# Nanobody substitutions against a DUF2188 domain

The target is a DUF2188 domain-containing protein from Cellulomonadaceae.

Target sequence: MVQVHTVYEAYTWRNMVDGLQQGTPWTSRTTAVAEGRAIAIELACEHSVHDVDGSVLERRDYGAAEPGVWPGAMRYTA

Starting nanobody, numbered sequentially along the chain: EVQLVESGGGTVQPGGSLRLSCEVSGTFSFIARMGWDRQAPGKQRELVATIGSLGKKNYADSVKGRFAISRDKDKNTVYLEMNNLKPEDTAVYYCDVLGLYDDNGEFEDSWGQGTQVTVSS

Folding the sequences together gives this model.
């Protein structure tokens, strides 16, 4: 089961997938969370955000969405 | 803010092939998804193919097995190889990207001006 974890480690925020860092270490939590959400949407899996103390700040499951389709971010016009 | 430059459109006979390219430049934190849409006259714009930041590809059912999306990680360039083209593939094809352009956590869609693909005998 694939999951994306946004975590704080070594003074940066980073995204972990199956124990491996994906993407970039960020100083901004907001940017790292955005990257982690994008990865989770691409993989159609759960995204959890962990605070510095390890507690879970948020958790969202993208498993019901179509893989690679960004919820609400793209609109088609006629 | 980014700039998108599309190329590779044209006119071909049924069964022909074309390769579209889109080069992305400008300022951004990261690009979450790149892709291609198309719009035929009198029809709604439809998604053709996407490729995510990890390289996962998705296709509309109407083009599976005929079209192939790819990206060059070093150049922020996305390609669409279109094979076995049919008259119903005639449309303006738009490169699109979903990117984070500042650190506010809000993604924005960006589109190119489009490139015409015409499939006619």

All structures and binding effects here come from computation, not measurement.

## Step 1

G52->P alters a CDR2 glycine that only grazes target E42. The variant is predicted to bind far less avidly than the reference, which is the starting design. No reliable complex emerges. Proline restricts the backbone and may distort the adjoining stretch of CDR2, which hydrogen-bonds to target E42.

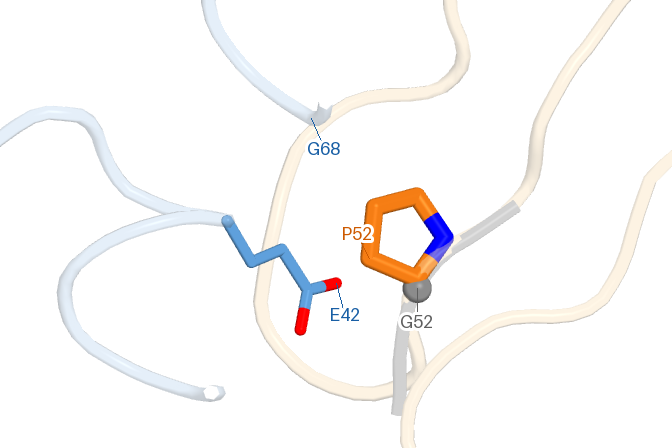
G52->P laid onto the reference pose near target E42 and G68, with the old residue gray, the new one orange and target residues blue. Throughout, dashed lines are the polar contacts of just the one model drawn; some don't hold up in repeat predictions, and the text doesn't count them.

## Step 2

The substitutions are S29->T + N58->S + L98->F + G105->K. In the reference, S29 (CDR1) brushes target W26 and N58 (CDR2) rests on target P67. In CDR3, L98 lies against target W70 and G105 makes a backbone hydrogen bond to target R37.

The variant shows poorer predicted binding. The nanobody repositions: T29 meets target W26 and T31, F98 stays on W70, and S58 and K105 find no lasting partner. Binder E106 gains a salt bridge to target R37, but binder F107 leaves target A34 and W70, a loss of nonpolar packing that may outweigh the gains.

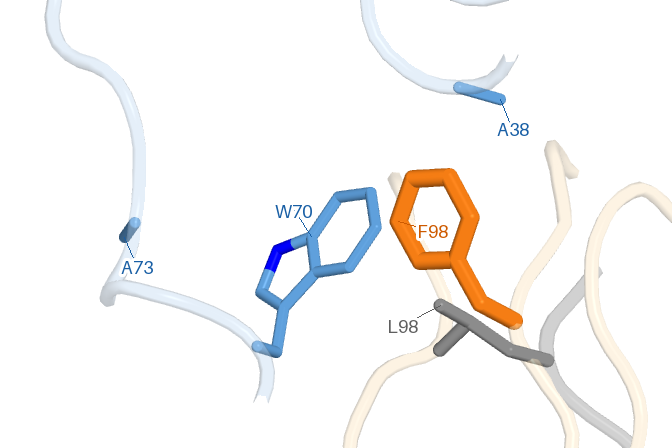
L98->F with target A38, W70 and A73.

## Step 3

L98->D + L100->E + G105->L + D109->S all fall in CDR3, where the original residues contact target W70, T31, R37 and M74, respectively. Checked in silico, this looks like a binder downgrade. The complex cannot be placed with confidence. Turning interface leucines into acids plausibly costs hydrophobic contact, though no single substitution can be blamed.

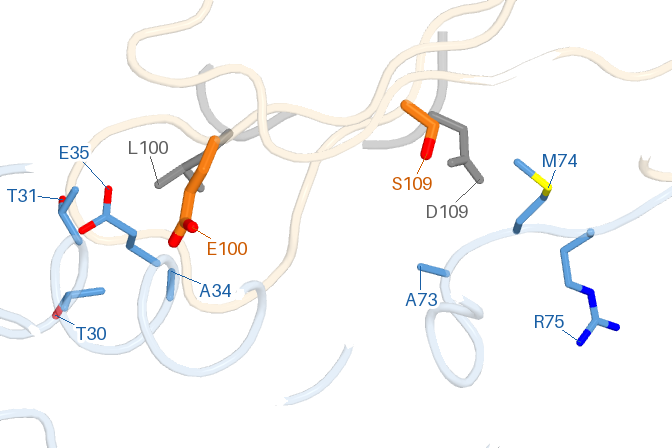
D109->S and L100->E laid onto the reference pose, with target T31, A34, M74 and nearby residues.

## Step 4

A32->F replaces a CDR1 alanine at the edge of contact with target A38. Compared with the reference, it is predicted to reduce affinity sharply. No dependable binding mode is found, perhaps because a phenyl ring has too little room beside the target helix.

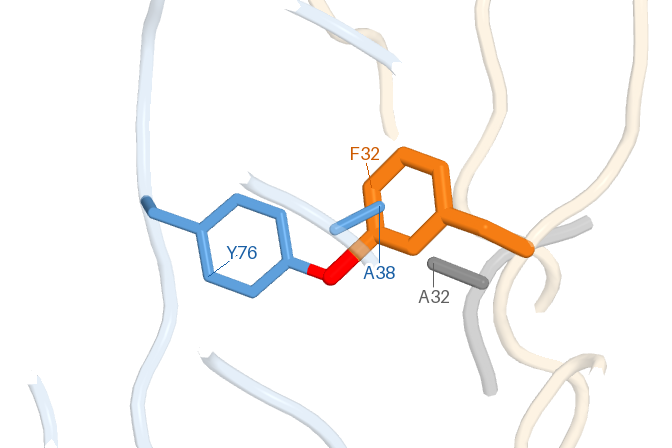
A32->F with target A38 and Y76.

## Step 5

L98->V + D109->E changes the CDR3 residues resting on target W70 and M74, respectively. It would seem from the prediction that the pair leaves affinity higher, and it becomes the reference.

V98 retains target W70, while E109 has no persistent contact. Binder F30 gains target T31, and binder T50 and N58 reach target G68. The smaller valine may let the nanobody settle closer, but the two effects are not separated.

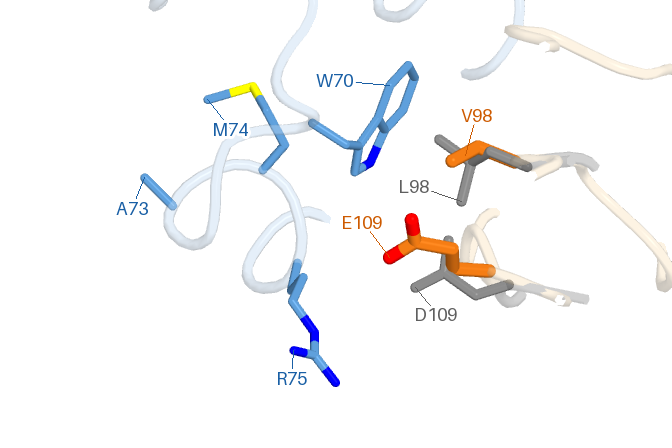
D109->E and L98->V with target W70, A73, M74 and R75.

## Step 6

G55->S + F107->Y involves a CDR2 glycine whose backbone bonds to target E42 and a CDR3 ring set against target A34, A38 and W70. The variant is predicted to bind less avidly than the reference.

Y107 keeps that packing and adds a hydrogen bond to the backbone of target A34, while S55 only skims E42. The lost CDR2 bond could be the cost, as could burying the tyrosine hydroxyl.

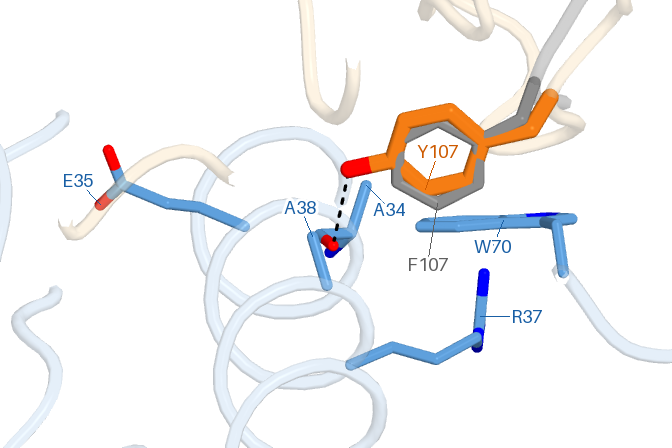
F107->Y with target A34, R37, A38 and W70.

## Step 7

N104->S shortens a CDR3 residue in faint contact with target T30. The variant shows essentially unchanged predicted binding and is not carried forward. Serine touches T30 just as lightly, suggesting that this peripheral side chain contributes little.

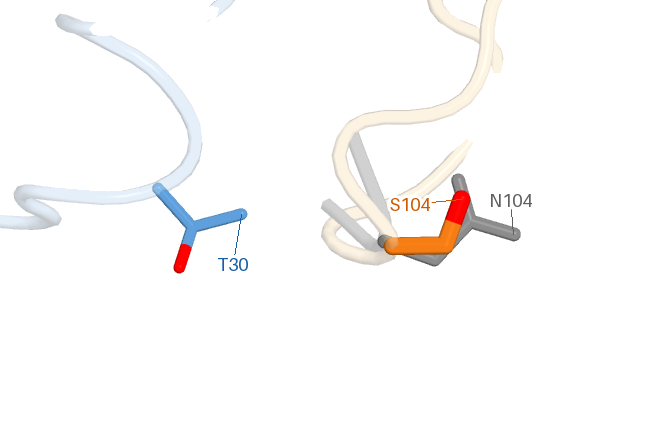
N104->S beside target T30.

## Step 8

In S29->G + F107->Y, the serine grazes target W26 and T31, and the phenylalanine sits against target A34, A38 and W70. Checked in silico, the pair looks like a step down in predicted binding.

Y107 again bonds to the backbone of target A34. G29 only brushes W26, and its neighbor F30 trades target W26, T31 and A34 for A38. Glycine may loosen CDR1, although the tyrosine shared with step 6 is also suspect.

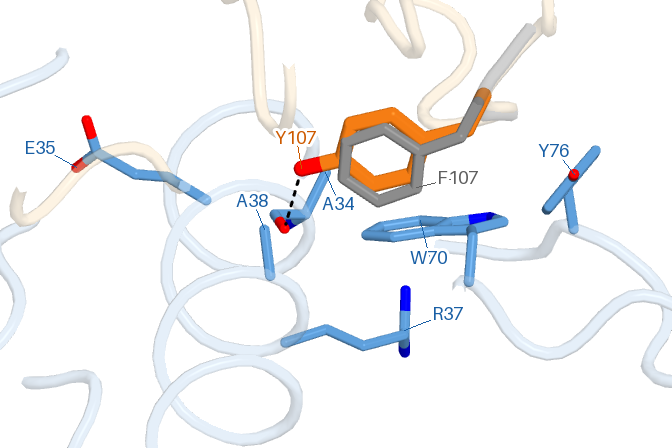
F107->Y with target A34, A38, W70 and Y76.

## Step 9

The next set is T50->S + L100->R + D103->M + N104->M. T50 (CDR2) lies on target G68 and L100 on target T31 and A34. D103 and N104 skirt target T30, with D103 also near T31.

Relative to the reference, the set is predicted to reduce affinity greatly. It yields no trustworthy pose. As in step 3, a charge replaces binder L100, which may suit this small, uncharged helix patch poorly, but neither step isolates it.

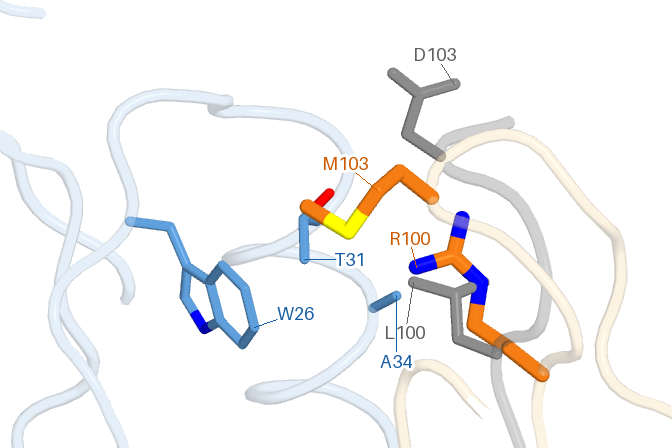
L100->R and D103->M with target W26, T31 and A34.

## Step 10

R33->G + K56->R + G105->F + F107->I spans all three CDRs. R33 rests on target W70 and bonds to the backbone of G68, while K56 lies along target E42 and bonds to it through the backbone. G105 skims target T30, A34 and R37, and F107 covers target A34, A38 and W70.

The modelled affinity would seem to be much lower. In an altered pose, R56 keeps target E42 and adds L43, but G33 makes no stable contact, F105 merely grazes T30, and I107 retains only A34. Stripping two large side chains from target W70 probably hurts, even though binder T50 now reaches it.

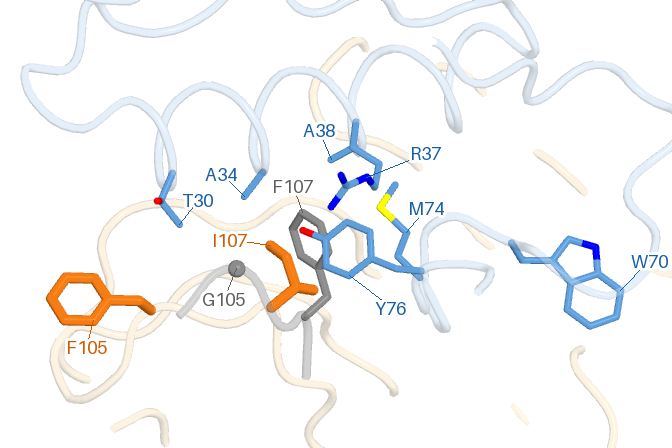
F107->I and G105->F with target T30, A34, A38 and W70.

## Step 11

The substitutions are S29->L + R33->V + K57->T + E106->V. S29 lightly touches target W26 and T31, and R33 engages target G68 and W70. Neither K57 (CDR2) nor E106 (CDR3) has a regular partner.

The variant is predicted to bind more avidly than the reference and takes its place. L29 now lies against target W26, V33 keeps W70 without the G68 bond, and T57 and V106 stay clear of the target. Binder D103 gains hydrogen bonds to target S28 and T31, while binder A32, T50 and N58 shed contacts with the target's P67–W70 stretch. Aliphatic side chains against both tryptophans and the new polar bonds plausibly help, but credit belongs to the set.

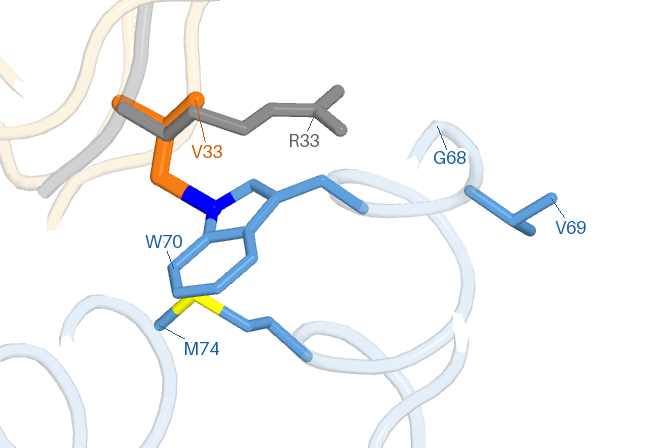
R33->V with target G68, V69, W70 and M74.

## Step 12

In L54->I + G105->S, the CDR2 leucine nestles among target Q22, I39, E42 and L43, with a backbone bond to E42. The glycine skims target T30, A34, R37 and A78. The variant shows much poorer predicted binding.

I54 loses target Q22, and S105 has no settled contact. The nanobody moves, with L29 leaving target W26, L100 leaving T31 and D103 losing its bond to S28. A side chain at 105 may crowd the helix, or isoleucine's branching may fit less well.

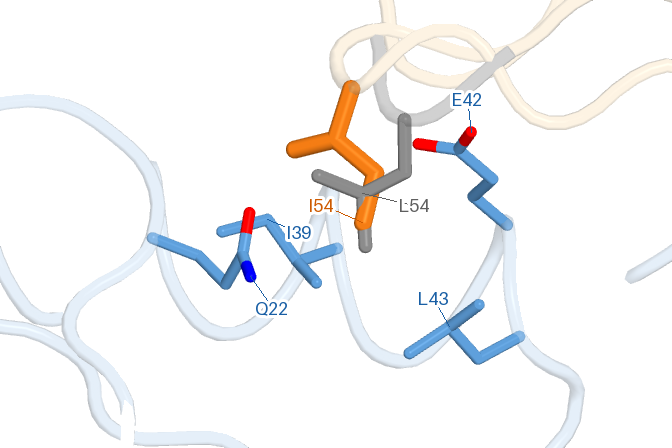
L54->I with target Q22, I39, E42 and L43.

## Step 13

L54->R + K56->R + D103->H + G105->L replaces two CDR2 residues that hold target E42, the aspartate bonded to target S28 and T31, and the glycine beside the helix. Checked in silico, this looks like a severe downgrade. No credible complex forms. Arginine may suit the hydrophobic target I39 and L43 poorly, and histidine may not replace the aspartate's bonds.

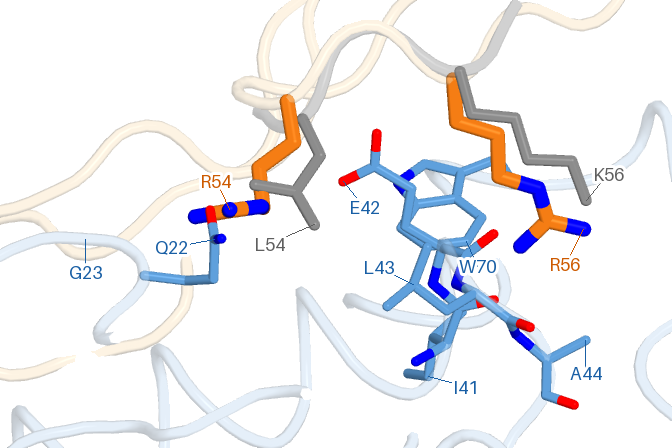
L54->R and K56->R laid onto the reference pose, with target Q22, E42, L43 and nearby residues.

## Step 14

S53->L changes a CDR2 residue with a backbone hydrogen bond to target E42. This substitution is predicted to enhance affinity and becomes the reference. L53 keeps that bond and adds no clear contact, so the contacts do not explain the gain, although serine's hydroxyl appears dispensable.

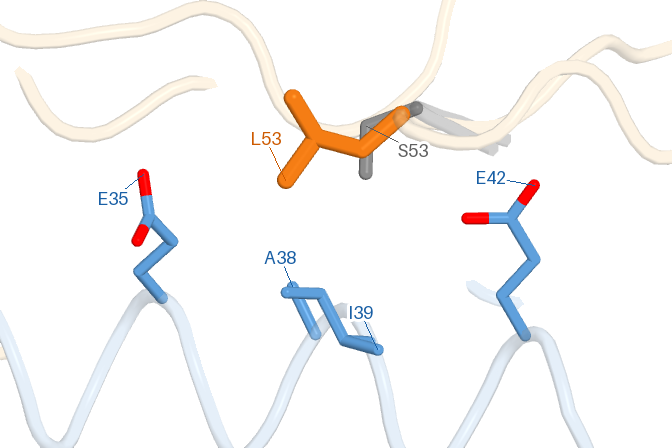
S53->L with target E35, A38, I39 and E42.

## Step 15

D96->V replaces an aspartate at the base of CDR3 that leans on target W70. It would seem to leave predicted affinity about where it was, and the reference keeps D96. Valine also meets W70, suggesting that this contact does not depend on charge.

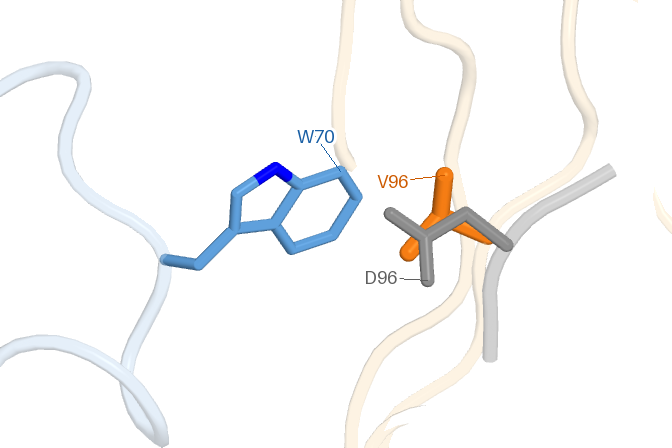
D96->V beside target W70.

## Step 16

V98->T + D103->S + G105->S + E109->H reworks CDR3. V98 rests on target W70 and A73, and D103 bonds to target S28 and T31. G105 skims the helix around target A34, and E109 grazes target W70 and M74.

The variant is expected to bind far less avidly than the reference. The nanobody docks differently: T98 meets target I41, H109 meets target Y76, and S105 brushes target R37. S103 lies on target V33 and A34, with a backbone bond to R37. Binder L29 and L100 leave target W26 and T31, as in step 12. The shared G105->S may drive this movement, though it is never tested alone.

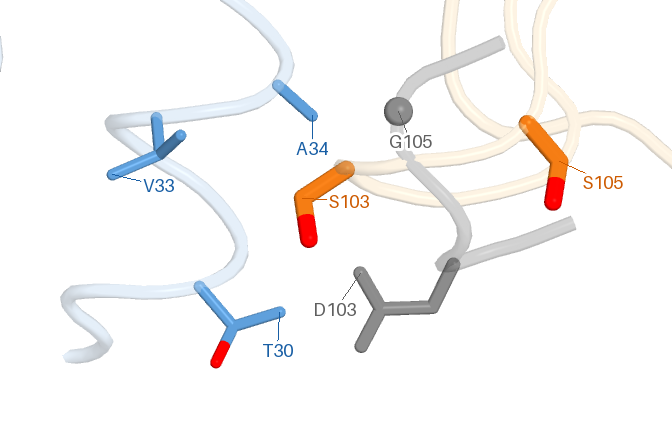
D103->S and G105->S with target T30, V33 and A34, the old binder laid onto the new pose.

## Step 17

The set is F30->W + V33->M + K56->R + F107->L. F30 (CDR1) contacts target W26, T31, A34 and E35, and V33 contacts target W70 and P71. K56 holds target E42, while F107 lies against target A34, A73 and Y76.

The variant shows far poorer predicted binding. R56 keeps target E42, W30 exchanges T31 for A38, M33 loses P71, and L107 makes only glancing contacts. Binder L100 gains target A34, but L29 leaves target W26. Leucine probably underfills the space at 107, and the larger ring at 30 may displace its neighbor.

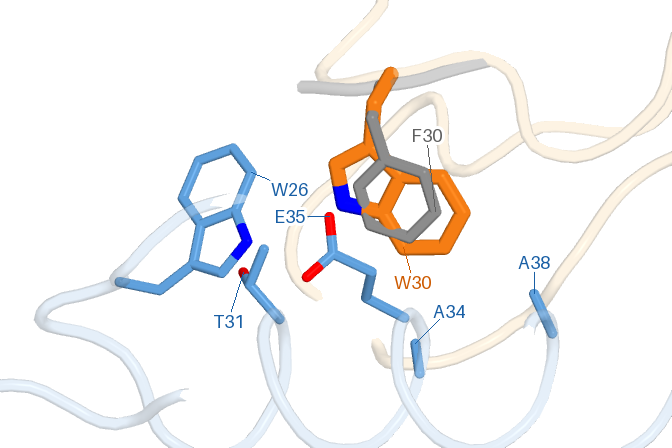
F30->W with target W26, T31, A34, E35 and A38.

## Step 18

V33->I + L54->F enlarges the valine on target W70 and P71 and the leucine among target Q22, I39, E42 and L43. Checked in silico, it looks like a binder downgrade.

I33 loses target P71. F54 reaches target V17 and keeps its backbone bond to E42, but no longer packs against that residue. Both substitutions remain hydrophobic, so shape is the likelier problem.

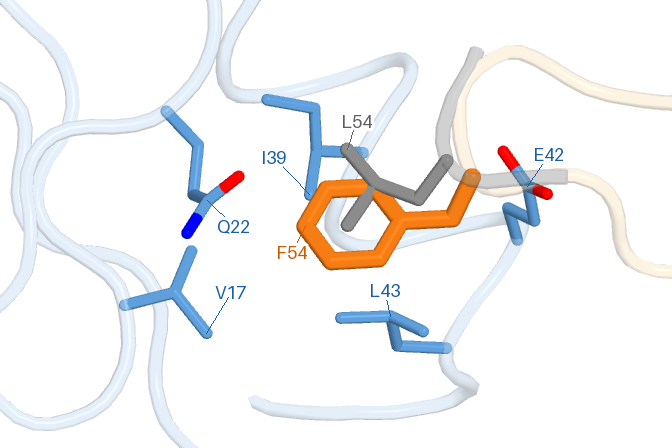
L54->F with target V17, Q22, I39, E42 and L43.

## Step 19

L54->G + E109->D removes the side chain lodged among target Q22, I39, E42 and L43, and shortens an acid that grazes target W70 and M74. The pair is predicted to reduce affinity substantially, so the reference stands.

G54 retains only the backbone bond to target E42, and D109 brushes target A73. Binder L53 picks up target I39, apparently without making up for the missing leucine, which is the likelier source of the loss.

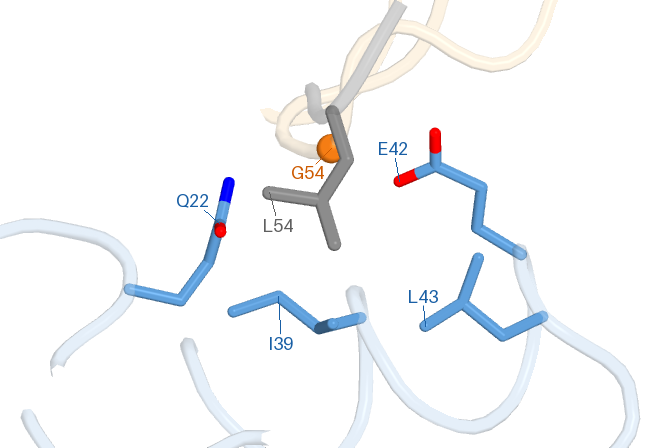
L54->G with target Q22, I39, E42 and L43.

## The final design

The best design is the step 14 variant, carrying S29->L + R33->V + S53->L + K57->T + L98->V + E106->V + D109->E. It is predicted to bind far better than the start, with a confidently modelled interface.

Final sequence: EVQLVESGGGTVQPGGSLRLSCEVSGTFLFIAVMGWDRQAPGKQRELVATIGLLGKTNYADSVKGRFAISRDKDKNTVYLEMNNLKPEDTAVYYCDVVGLYDDNGVFEESWGQGTQVTVSS

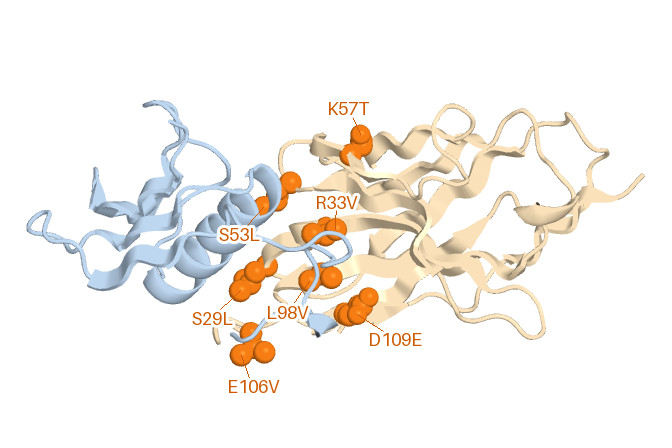
The final complex, with the target pale blue, the binder pale orange and side chains that differ from the start as orange spheres.

## What this target wants from a binder

The predictions favor well-fitted hydrophobic side chains along the target's T30–L43 helix and around its two interface tryptophans. Binder L29 and F30 cover target W26, while F30, L100 and F107 line the helix near T31 and A34. Target W70 is met by compact valines at binder 33 and 98, supported by L47, T50 and D96. Binder L54 fills the site among target Q22, I39, E42 and L43.

The favored polar contacts are backbone hydrogen bonds from binder positions 53–56 to target E42, and bonds from binder D103 to target S28 and T31. Leucine at 53 gives the only gain traced to a single substitution. Valine at 96 and serine at 104 appear neutral.

The predictions argue most directly against proline at binder 52 and phenylalanine at 32. They also favor keeping L54, L100, D103, G105 and F107: every variant replacing one of them fares worse, though always with other substitutions present. Extra bulk or a new hydrogen bond is not enough by itself, and changes that pull the nanobody away from these contacts are best avoided.